An arginine projects from a β-strand of the target, a bacterial DUF971 domain-containing protein, with a glutamate two positions along and small hydrophobic residues around them. The binder is a nanobody (VHH), numbered sequentially along its chain. All structures and outcomes here are computed, and none rests on a binding measurement.

Target sequence: MPTRPVDLKKADEQTLQIDWEDGETSFYPLAFLRRRCPCASCEEARHAKTASNPFRVLQPHEIITDQVTVVRAEVVGRYALHFDWSDGHHEGIYTFDFLRELAQEEVCRKLKEEREQTKG

Starting nanobody: EVQLVESGGGLVQPGGSLRLSCVGSGRSPSLDDTGWYRQAPGQEPEFLARINLLFGTEYADSVKGRFTISRDLAKSTVYLQMDYLKPEDTAVYYCNAVIYRGRPEAWGQGTQVTVSS

Modelled complex:
């Protein structure tokens, strides 16, 4: 089953849209996507938060605002996307499978439902 | 190591149409920042159009309204639809991809477009 994107665009200033070869469309809030970056540094930061230290001072790279956006995108091989983010982060490789998994999360499913109802 | 191949050029009468294709291949076959340029003999290269995955399209004033850039990411292809062609559009047309992370630009070999009666 082919799962490659046929198109990628910003559906609005804070939303990424992916159209897939199988006819599916996915919507992602950009800040959500940034917070789910799969790179090692972001994984370590998420682990540090679950270890819970209420007095820990967040590093600049750990502060992800709702205003973050993508400034550049690239297809990697035949299996992934790579993004440069407006906060300077550029380490994550988002496989197409990972992006399709993320599309099933509640925030993305609700966004898709909203946009499909608005379009009629 | 992106490799680009243009096609779709040829001879056409004034007022006619052509669609050029730029097909990418290689280790990173992304066409996420791809432009079209042309060069007539004895002239400097001219920017025509650019498409970016996230920021859409940009056109030179000389071709706005007549040329349309588009893409199909699954086929690693960027297209230039050229309508209402004029003799002044006669040139070799090149596609160019800006390689992410500061890698060198990739260029195609060029495809000849000739507009004459």
């Amino acid at each position: 089953m082919p799962t490659r994107p046929v198109d990628l665009k910003k559906a609005d200033e804070q939303t990424l849209q992916i159209d897939w070869e199988d006819g599916e469309t996915s919507f992602y809030p950009l800040a959500f996507l940034r917070r789910r970056c799969p790179c090692a540094s972001c994984e370590e930061a998420r682990h540090a938060k679950t270890a819970s230290n209420p007095f820990r001072v967040l590093q600049p790279h750990e502060i992800i605002t709702d205003q973050v956006t993508v400034v550049r995108a690239e297809v990697v091989g035949r299996y992934a996307l790579h993004f440069d983010w407006s906060d300077g982060h550029h380490e994550g490789i988002y496989t197409f499978d990972f992006l399709r998994e993320l599309a099933q999360e509640e925030v993305c499913r609700k966004l898709k439902e909203e946009r499909e109802q608005t379009k009629g | 190591e992106v490799q680009l191949v243009e096609s779709g050029g040829g001879l056409v009468q004034p007022g006619g149409s052509l669609r050029l294709s730029c097909v990418g291949s290689g280790r990173s076959p992304s066409l996420d920042d791809t432009g079209w340029y042309r060069q007539a003999p004895g002239q400097e290269p001219e920017f025509l159009a650019r498409i970016n995955l996230l920021f859409g399209t940009e056109y030179a004033d000389s071709v706005k309204g007549r040329f349309t850039i588009s893409r199909d990411l699954a086929k690693s292809t960027v297209y230039l639809q050229m309508d209402y062609l004029k003799p002044e559009d006669t040139a070799v047309y090149y596609c160019n991809a800006v390689i992410y992370r500061g890698r060198p630009e990739a260029w195609g070999q060029g495809t000849q477009v000739t507009v004459s009666s």

The starting design, which the calculation cannot place on the target with confidence, is the first reference. Each variant is built from and compared with the reference, the best design so far.

## Variant 1: D33A/L54W

These changes remove a charge from CDR1 and enlarge a CDR2 side chain, neither with known contacts. The prediction is essentially unchanged, and the reference stays. The binding mode remains uncertain, so little can be inferred about either position.

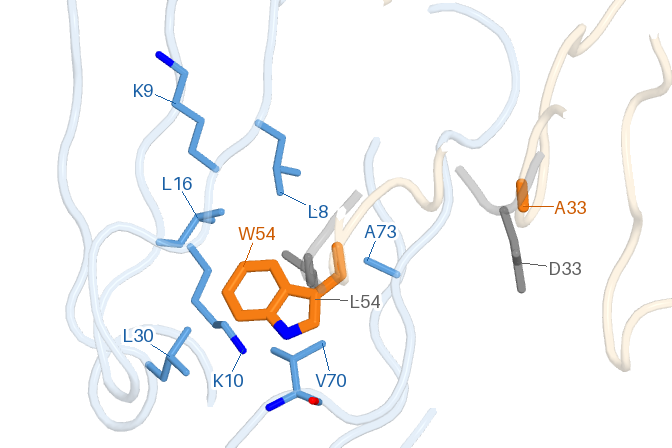
L54W and D33A are shown with target Leu8, Lys9, Val70 and Ala73, with old side chains gray, new ones orange and target residues blue. The close-ups each come from a single predicted structure, whose polar contacts are dashed; the description keeps to bonds found in a majority of the models.

## Variant 2: N52E/Y100H

Binder Asn52 in CDR2 and Tyr100 in CDR3 likewise have no assignable partners. This variant outperforms the start in silico and becomes the reference. A defined pose emerges, in which His100 hydrogen-bonds to target Arg72 and lies against it, while Glu52 makes no lasting contact. A compact hydrogen-bonding ring and an added negative charge may both suit the arginine's surroundings.

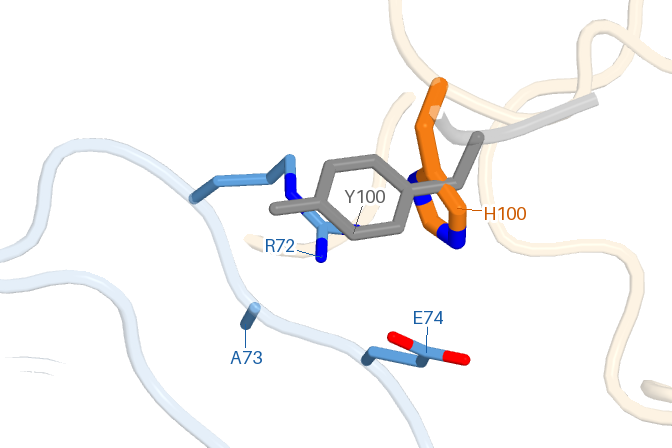
Y100H is shown with target Arg72, Ala73 and Glu74, the old binder superimposed on the new pose.

## Variant 3: L53F/L54F

Binder Leu53 rests on target Leu8, Ala73 and Glu74. Leu54 forms a backbone hydrogen bond with target Leu8 and nestles among Leu8, Lys9, Lys10, Leu16, Val70 and Ala73. With both changed to phenylalanine, predicted affinity decreases, and the leucines are kept. The pose becomes unreliable, perhaps because rigid rings fit this hydrophobic patch less well than branched chains.

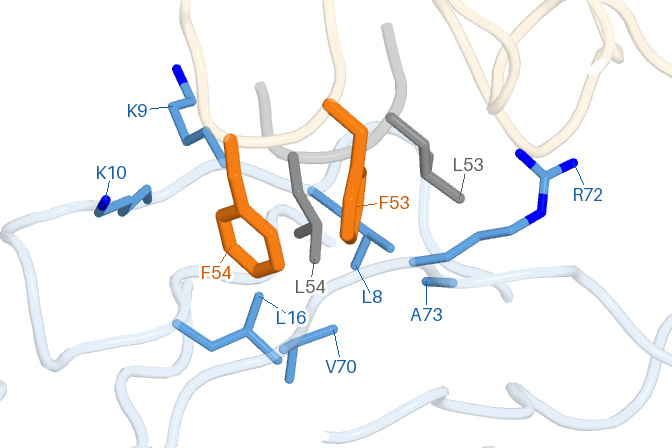
L53F and L54F are shown with target Leu8, Leu16, Val70 and Ala73.

## Variant 4: S30G/D32S

In CDR1, Ser30 touches target Val75, and Asp32 presses against the like-charged target Glu74. The calculation favors the changes, and both are carried forward. Ser32 still lies against Glu74 and now hydrogen-bonds to the Val75 backbone, while Gly30 only grazes the target. Binder Ser28 also gains a hydrogen bond to the backbone of target Gly77. Relief of charge repulsion is a plausible cause, although the glycine may contribute.

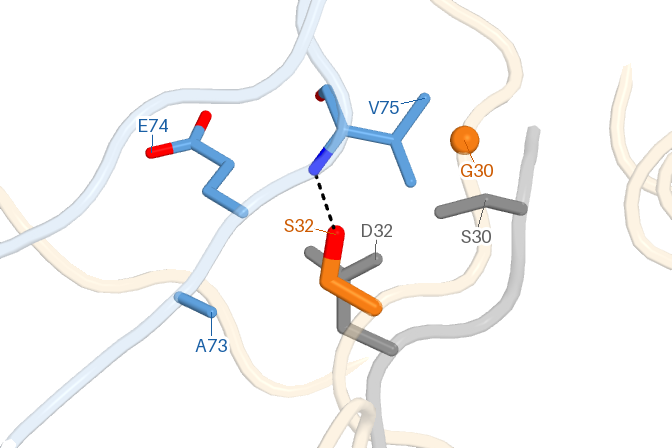
D32S and S30G are shown with target Ala73, Glu74 and Val75.

## Variant 5: L54A/F55S

Binder Leu54 occupies the patch around target Leu8, and Phe55 covers target Lys10, Val70, Val71 and Arg72. Shortening both causes a large decrease in predicted affinity, and neither change is retained. Ala54 touches only Arg72, and Ser55 has no stable partner. The likely cost is the loss of buried hydrophobic surface.

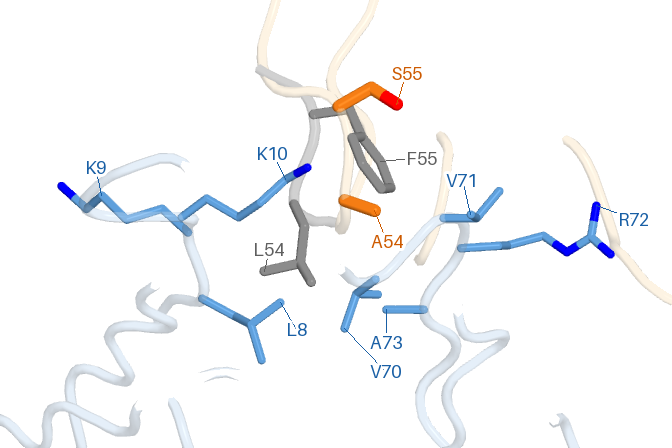
L54A and F55S are shown with target Leu8, Lys10, Val70 and Arg72.

## Variant 6: F55K/P104E

Lysine replaces the same binder Phe55, and glutamate replaces CDR3 Pro104, which has no regular contact. The variant is favored by the calculation and becomes the reference. Lys55 sits near the like-charged target Arg72 and Glu104 stays off the interface, so their own contacts do not explain the gain. It may arise elsewhere: binder Glu52 now forms a salt bridge with Arg72, and the backbones of binder Gly26 and His100 hydrogen-bond to target Arg78 and Glu74, respectively.

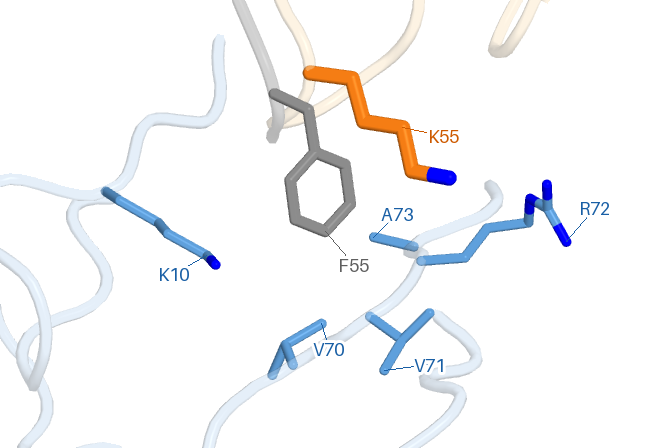
F55K is shown with target Lys10, Val70, Val71 and Arg72.

## Variant 7: S28D/K55V

Binder Ser28 bonds to the target Gly77 backbone, and Lys55 lies close to target Arg72. The variant performs about as well in silico as the reference, which is retained. Asp28 preserves the hydrogen bond and adds packing on Gly77, while Val55 makes no consistent contact. Either both changes matter little or their effects cancel.

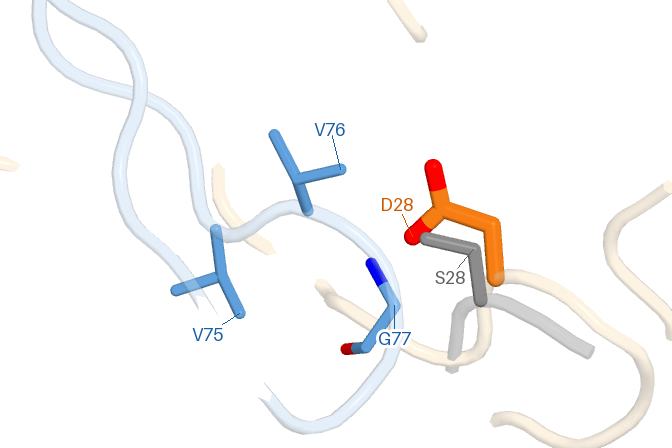
S28D is shown with target Val75, Val76 and Gly77.

## Variant 8: H100R/R101S

Binder His100 lies against target Arg72 and Glu74, and Arg101 against target His82; both bond to Glu74 through their backbones. The calculation strongly disfavors the changes, which are dropped. Arg100 keeps only the backbone bond, and Ser101 hydrogen-bonds to target Asp84 instead of its former partners. CDR3 appears to lose the packing that seats it on the strand.

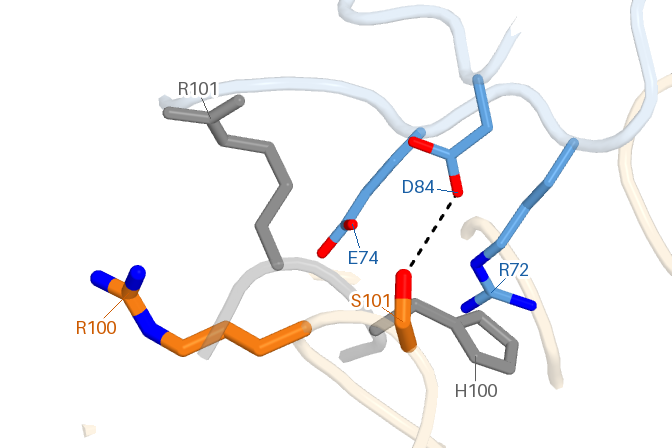
R101S and H100R are shown with target Arg72, Glu74 and Asp84, the old binder superimposed on the new pose.

## Variant 9: S32Q/L53H

Binder Ser32 touches target Glu74 and bonds to the Val75 backbone, while Leu53 contacts target Ala73 and Glu74. Predicted affinity decreases sharply, leaving the reference in place. No dependable pose remains. Glutamine may be too long for the serine's hydrogen bond, and histidine too polar for the leucine's place.

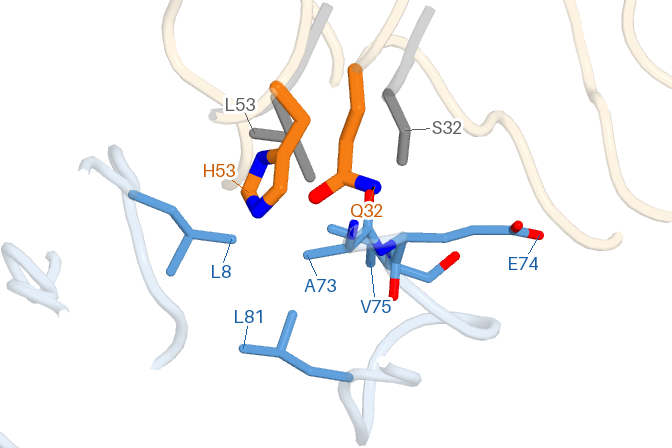
L53H and S32Q are shown with target Leu8, Ala73, Glu74 and Val75.

## Variant 10: P29V/L53K

Binder Pro29 leans on target Arg78, and Leu53 on target Ala73 and Glu74. This pair underperforms badly in silico and is discarded. The binder can no longer be placed confidently. Although Glu74 offers an opposite charge, lysine may be costly to bury here, and removing proline may loosen CDR1.

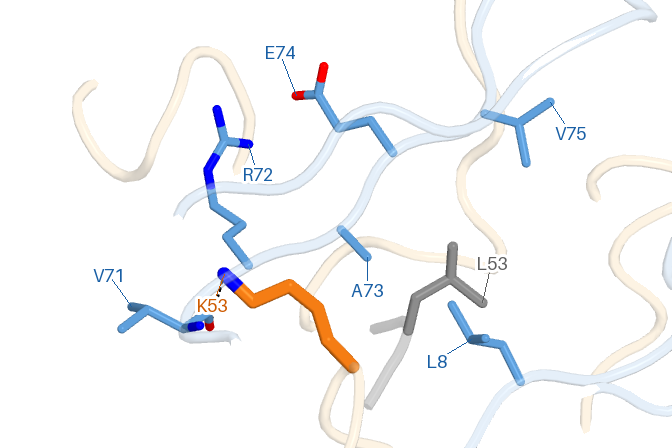
L53K is shown with target Leu8, Ala73, Glu74 and Val75.

## Variant 11: G26F/S28R/L54A/R101K

In the reference, binder Gly26 and Ser28 hydrogen-bond to target Arg78 and Gly77, respectively. Leu54 fills the target's Leu8 patch, and Arg101 contacts target Glu74 and His82. The variant is heavily disfavored by the calculation and set aside. With all three CDRs altered and no reliable pose, the loss cannot be assigned to any one change.

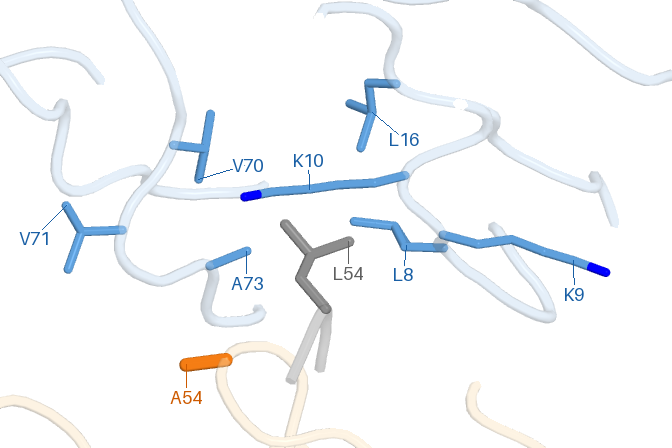
L54A is shown with target Leu8, Leu16, Val70 and Ala73, the variant superimposed on the earlier design's pose.

## Variant 12: S28W/R101K

These changes replace the binder serine bonded to target Gly77 and the arginine touching target Glu74 and His82. Predicted affinity decreases, so the reference stands. Trp28 spreads over target Glu74, Val75 and Val76, and Lys101 forms a salt bridge with target Asp84. Binder Gly26 and Pro29 both leave target Arg78, suggesting that the new contacts come at the price of a shifted CDR1.

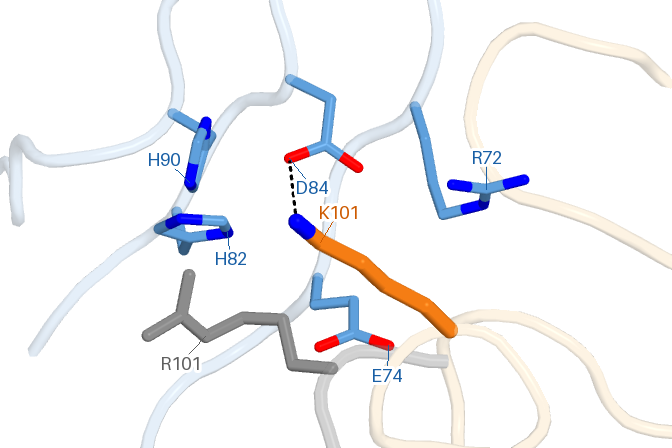
R101K is shown with target Glu74, His82 and Asp84, the old binder superimposed on the new pose.

## Variant 13: P29V/H100Y

Binder Pro29 contacts target Arg78, and His100, here returned to tyrosine, covers target Arg72 and Glu74. The variant underperforms by a wide margin in silico and is not adopted. Val29 has no stable contact, and Tyr100 retains only the backbone bond to Glu74. Binder Glu52 loses its salt bridge, and the CDR1 bonds to target Gly77 and Arg78 disappear. Both proline and histidine may help position their neighbors.

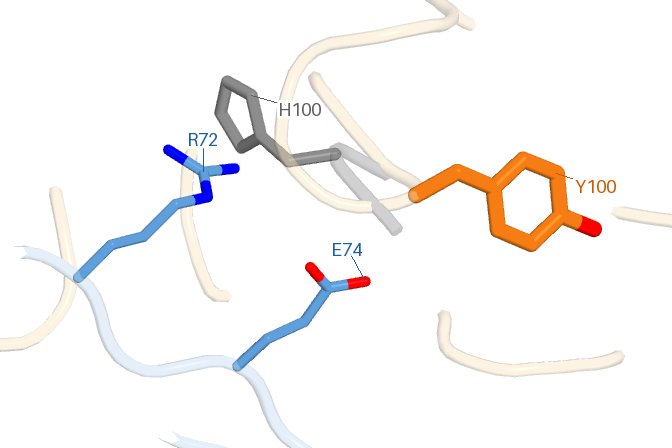
H100Y is shown with target Arg72 and Glu74.

## Variant 14: S28N/P29L/L54V/I99Y

Binder Ser28 and Pro29 engage target Gly77 and Arg78, Leu54 reaches the target's Leu8 patch, and Ile99 just brushes target Glu74. A large decrease in predicted affinity follows, and the reference is kept. Leu29 and Tyr99 touch much the same residues as their predecessors, but Asn28 loses the hydrogen bond. Val54 shifts onto target Val70, Val71 and Arg72, and may be too short to reach Leu8 and Leu16.

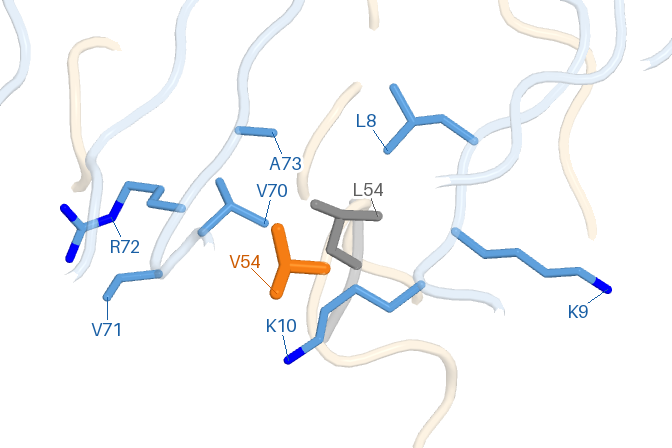
L54V is shown with target Leu8, Val70, Val71 and Arg72.

## Variant 15: S28D/T34A/V98R/G102S

Binder Ser28 bonds to target Gly77, Val98 skims target Glu74, and Thr34 and Gly102 have no regular partners. The variant outperforms the reference in silico and replaces it. Asp28 keeps the hydrogen bond, Arg98 only skims Glu74, and Ala34 and Ser102 remain off the interface. Binder Pro29 gains packing on Gly77, and Arg101 on target Val76. The loops may simply sit better; S28D brought no net gain alongside K55V, and no single change can be credited.

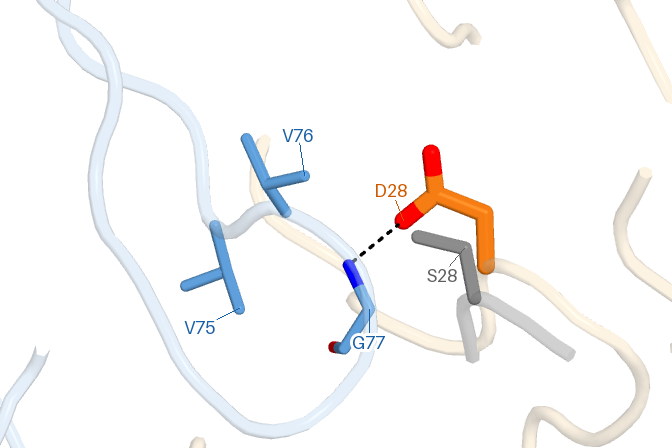
S28D is shown with target Val75, Val76 and Gly77.

## Variant 16: G30Y/S32N/L53P/R101K

Binder Gly30 grazes target Val75 and Gly77, and Ser32 bonds to the Val75 backbone. Leu53 now rests on target Leu8 and Ala73, and Arg101 contacts target Glu74, Val76 and His82. The calculation disfavors this combination strongly, and it goes no further. Tyr30 adds packing on target Val75 and Arg78, but Asn32 lacks the hydrogen bond, Pro53 hardly reaches Ala73, and Lys101 disengages. These losses, along with that of binder Glu52's salt bridge, probably outweigh the added surface.

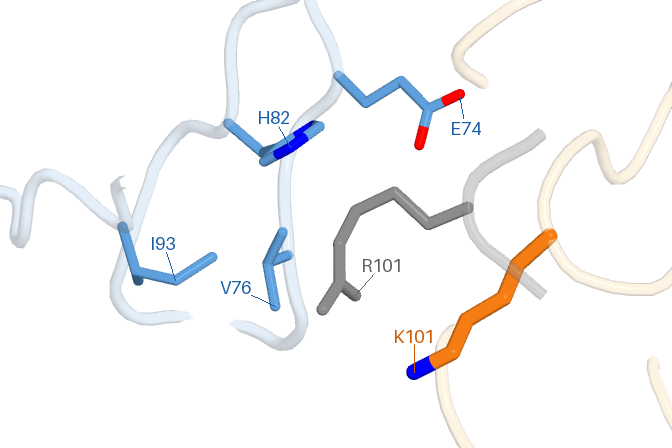
R101K is shown with target Glu74, Val76, His82 and Ile93.

## Variant 17: L53N/R101E

Again the changes fall on binder Leu53, beside target Leu8 and Ala73, and Arg101, beside target Val76 and His82. Predicted affinity decreases steeply, and both original residues stay. Asn53 trades hydrophobic packing for a hydrogen bond to the Ala73 backbone. Glu101 makes no lasting contact, possibly repelled by target Glu74 and Asp84. CDR1 also loses contacts with target Gly77 and Arg78.

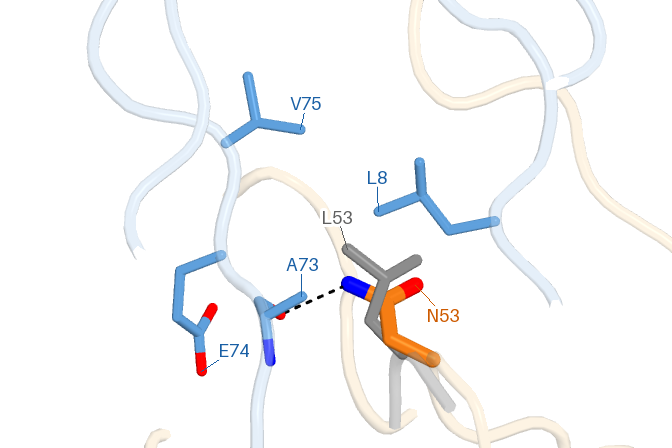
L53N is shown with target Leu8, Ala73, Glu74 and Val75.

## Variant 18: P29A/K55L/I99N/H100K

Binder Pro29 lies on target Gly77 and Arg78, Lys55 and His100 both touch target Arg72, and Ile99 brushes target Glu74, which His100 also engages. The variant falls far below the reference in silico and is rejected. Ala29 loses contact, while Leu55 and Asn99 touch only lightly. Lys100 brings a positive charge against Arg72, and binder Glu52's salt bridge disappears, so repulsion is one likely contributor.

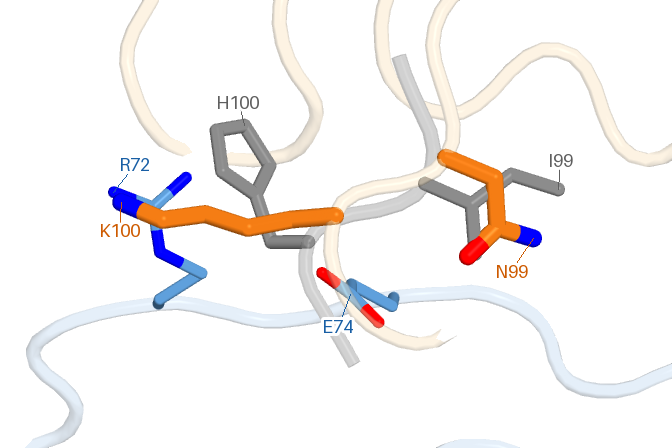
H100K and I99N are shown with target Arg72 and Glu74.

## The resulting design

Variant 15 is the best overall, with a confidently modelled interface and a predicted affinity far above that of the start. It carries S28D/S30G/D32S/T34A/N52E/F55K/V98R/Y100H/G102S/P104E.

Final nanobody: EVQLVESGGGLVQPGGSLRLSCVGSGRDPGLSDAGWYRQAPGQEPEFLARIELLKGTEYADSVKGRFTISRDLAKSTVYLQMDYLKPEDTAVYYCNARIHRSREEAWGQGTQVTVSS

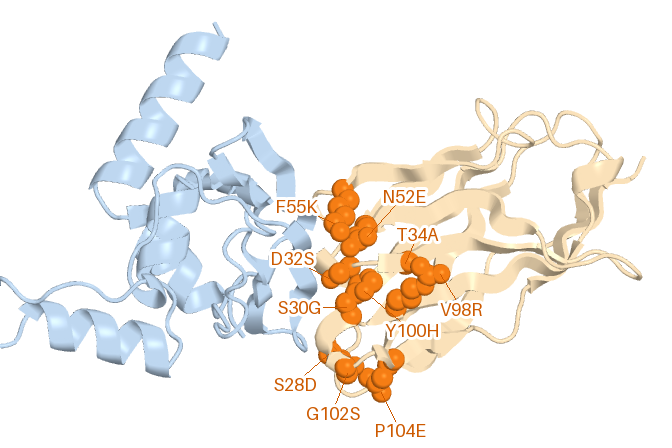
The final complex is shown with the target pale blue, the binder pale orange and the side chains that differ from the start as orange spheres.

## What the target asks of a binder

The predictions favor a binder that follows the target from Val70 to Arg78 and fills the adjacent patch around Leu8. Because changes always came in groups, each preference is an inference.

In CDR2, leucines at 53 and 54 supply the hydrophobic packing, and Glu52 pairs with target Arg72. Position 55 needs no aromatic ring and tolerates lysine or valine. In CDR3, His100 lies across target Arg72 and Glu74, and Arg101 reaches target Val76 and His82. CDR1 is best served by serine or aspartate at 28, proline at 29, and a small, neutral hydrogen-bonding residue at 32. Binder framework residues Leu73 and Ala74, never varied, add backbone bonds and packing along target Arg4 to Asp7.

The calculations argue against aromatic, shorter or polar replacements for the CDR2 leucines, bulk at binder position 28, an acid at 32 beside target Glu74, and a full positive charge at 100 beside target Arg72. Every variant that replaces binder Pro29, His100 or Arg101 is disfavored, even when it gains a salt bridge to target Asp84.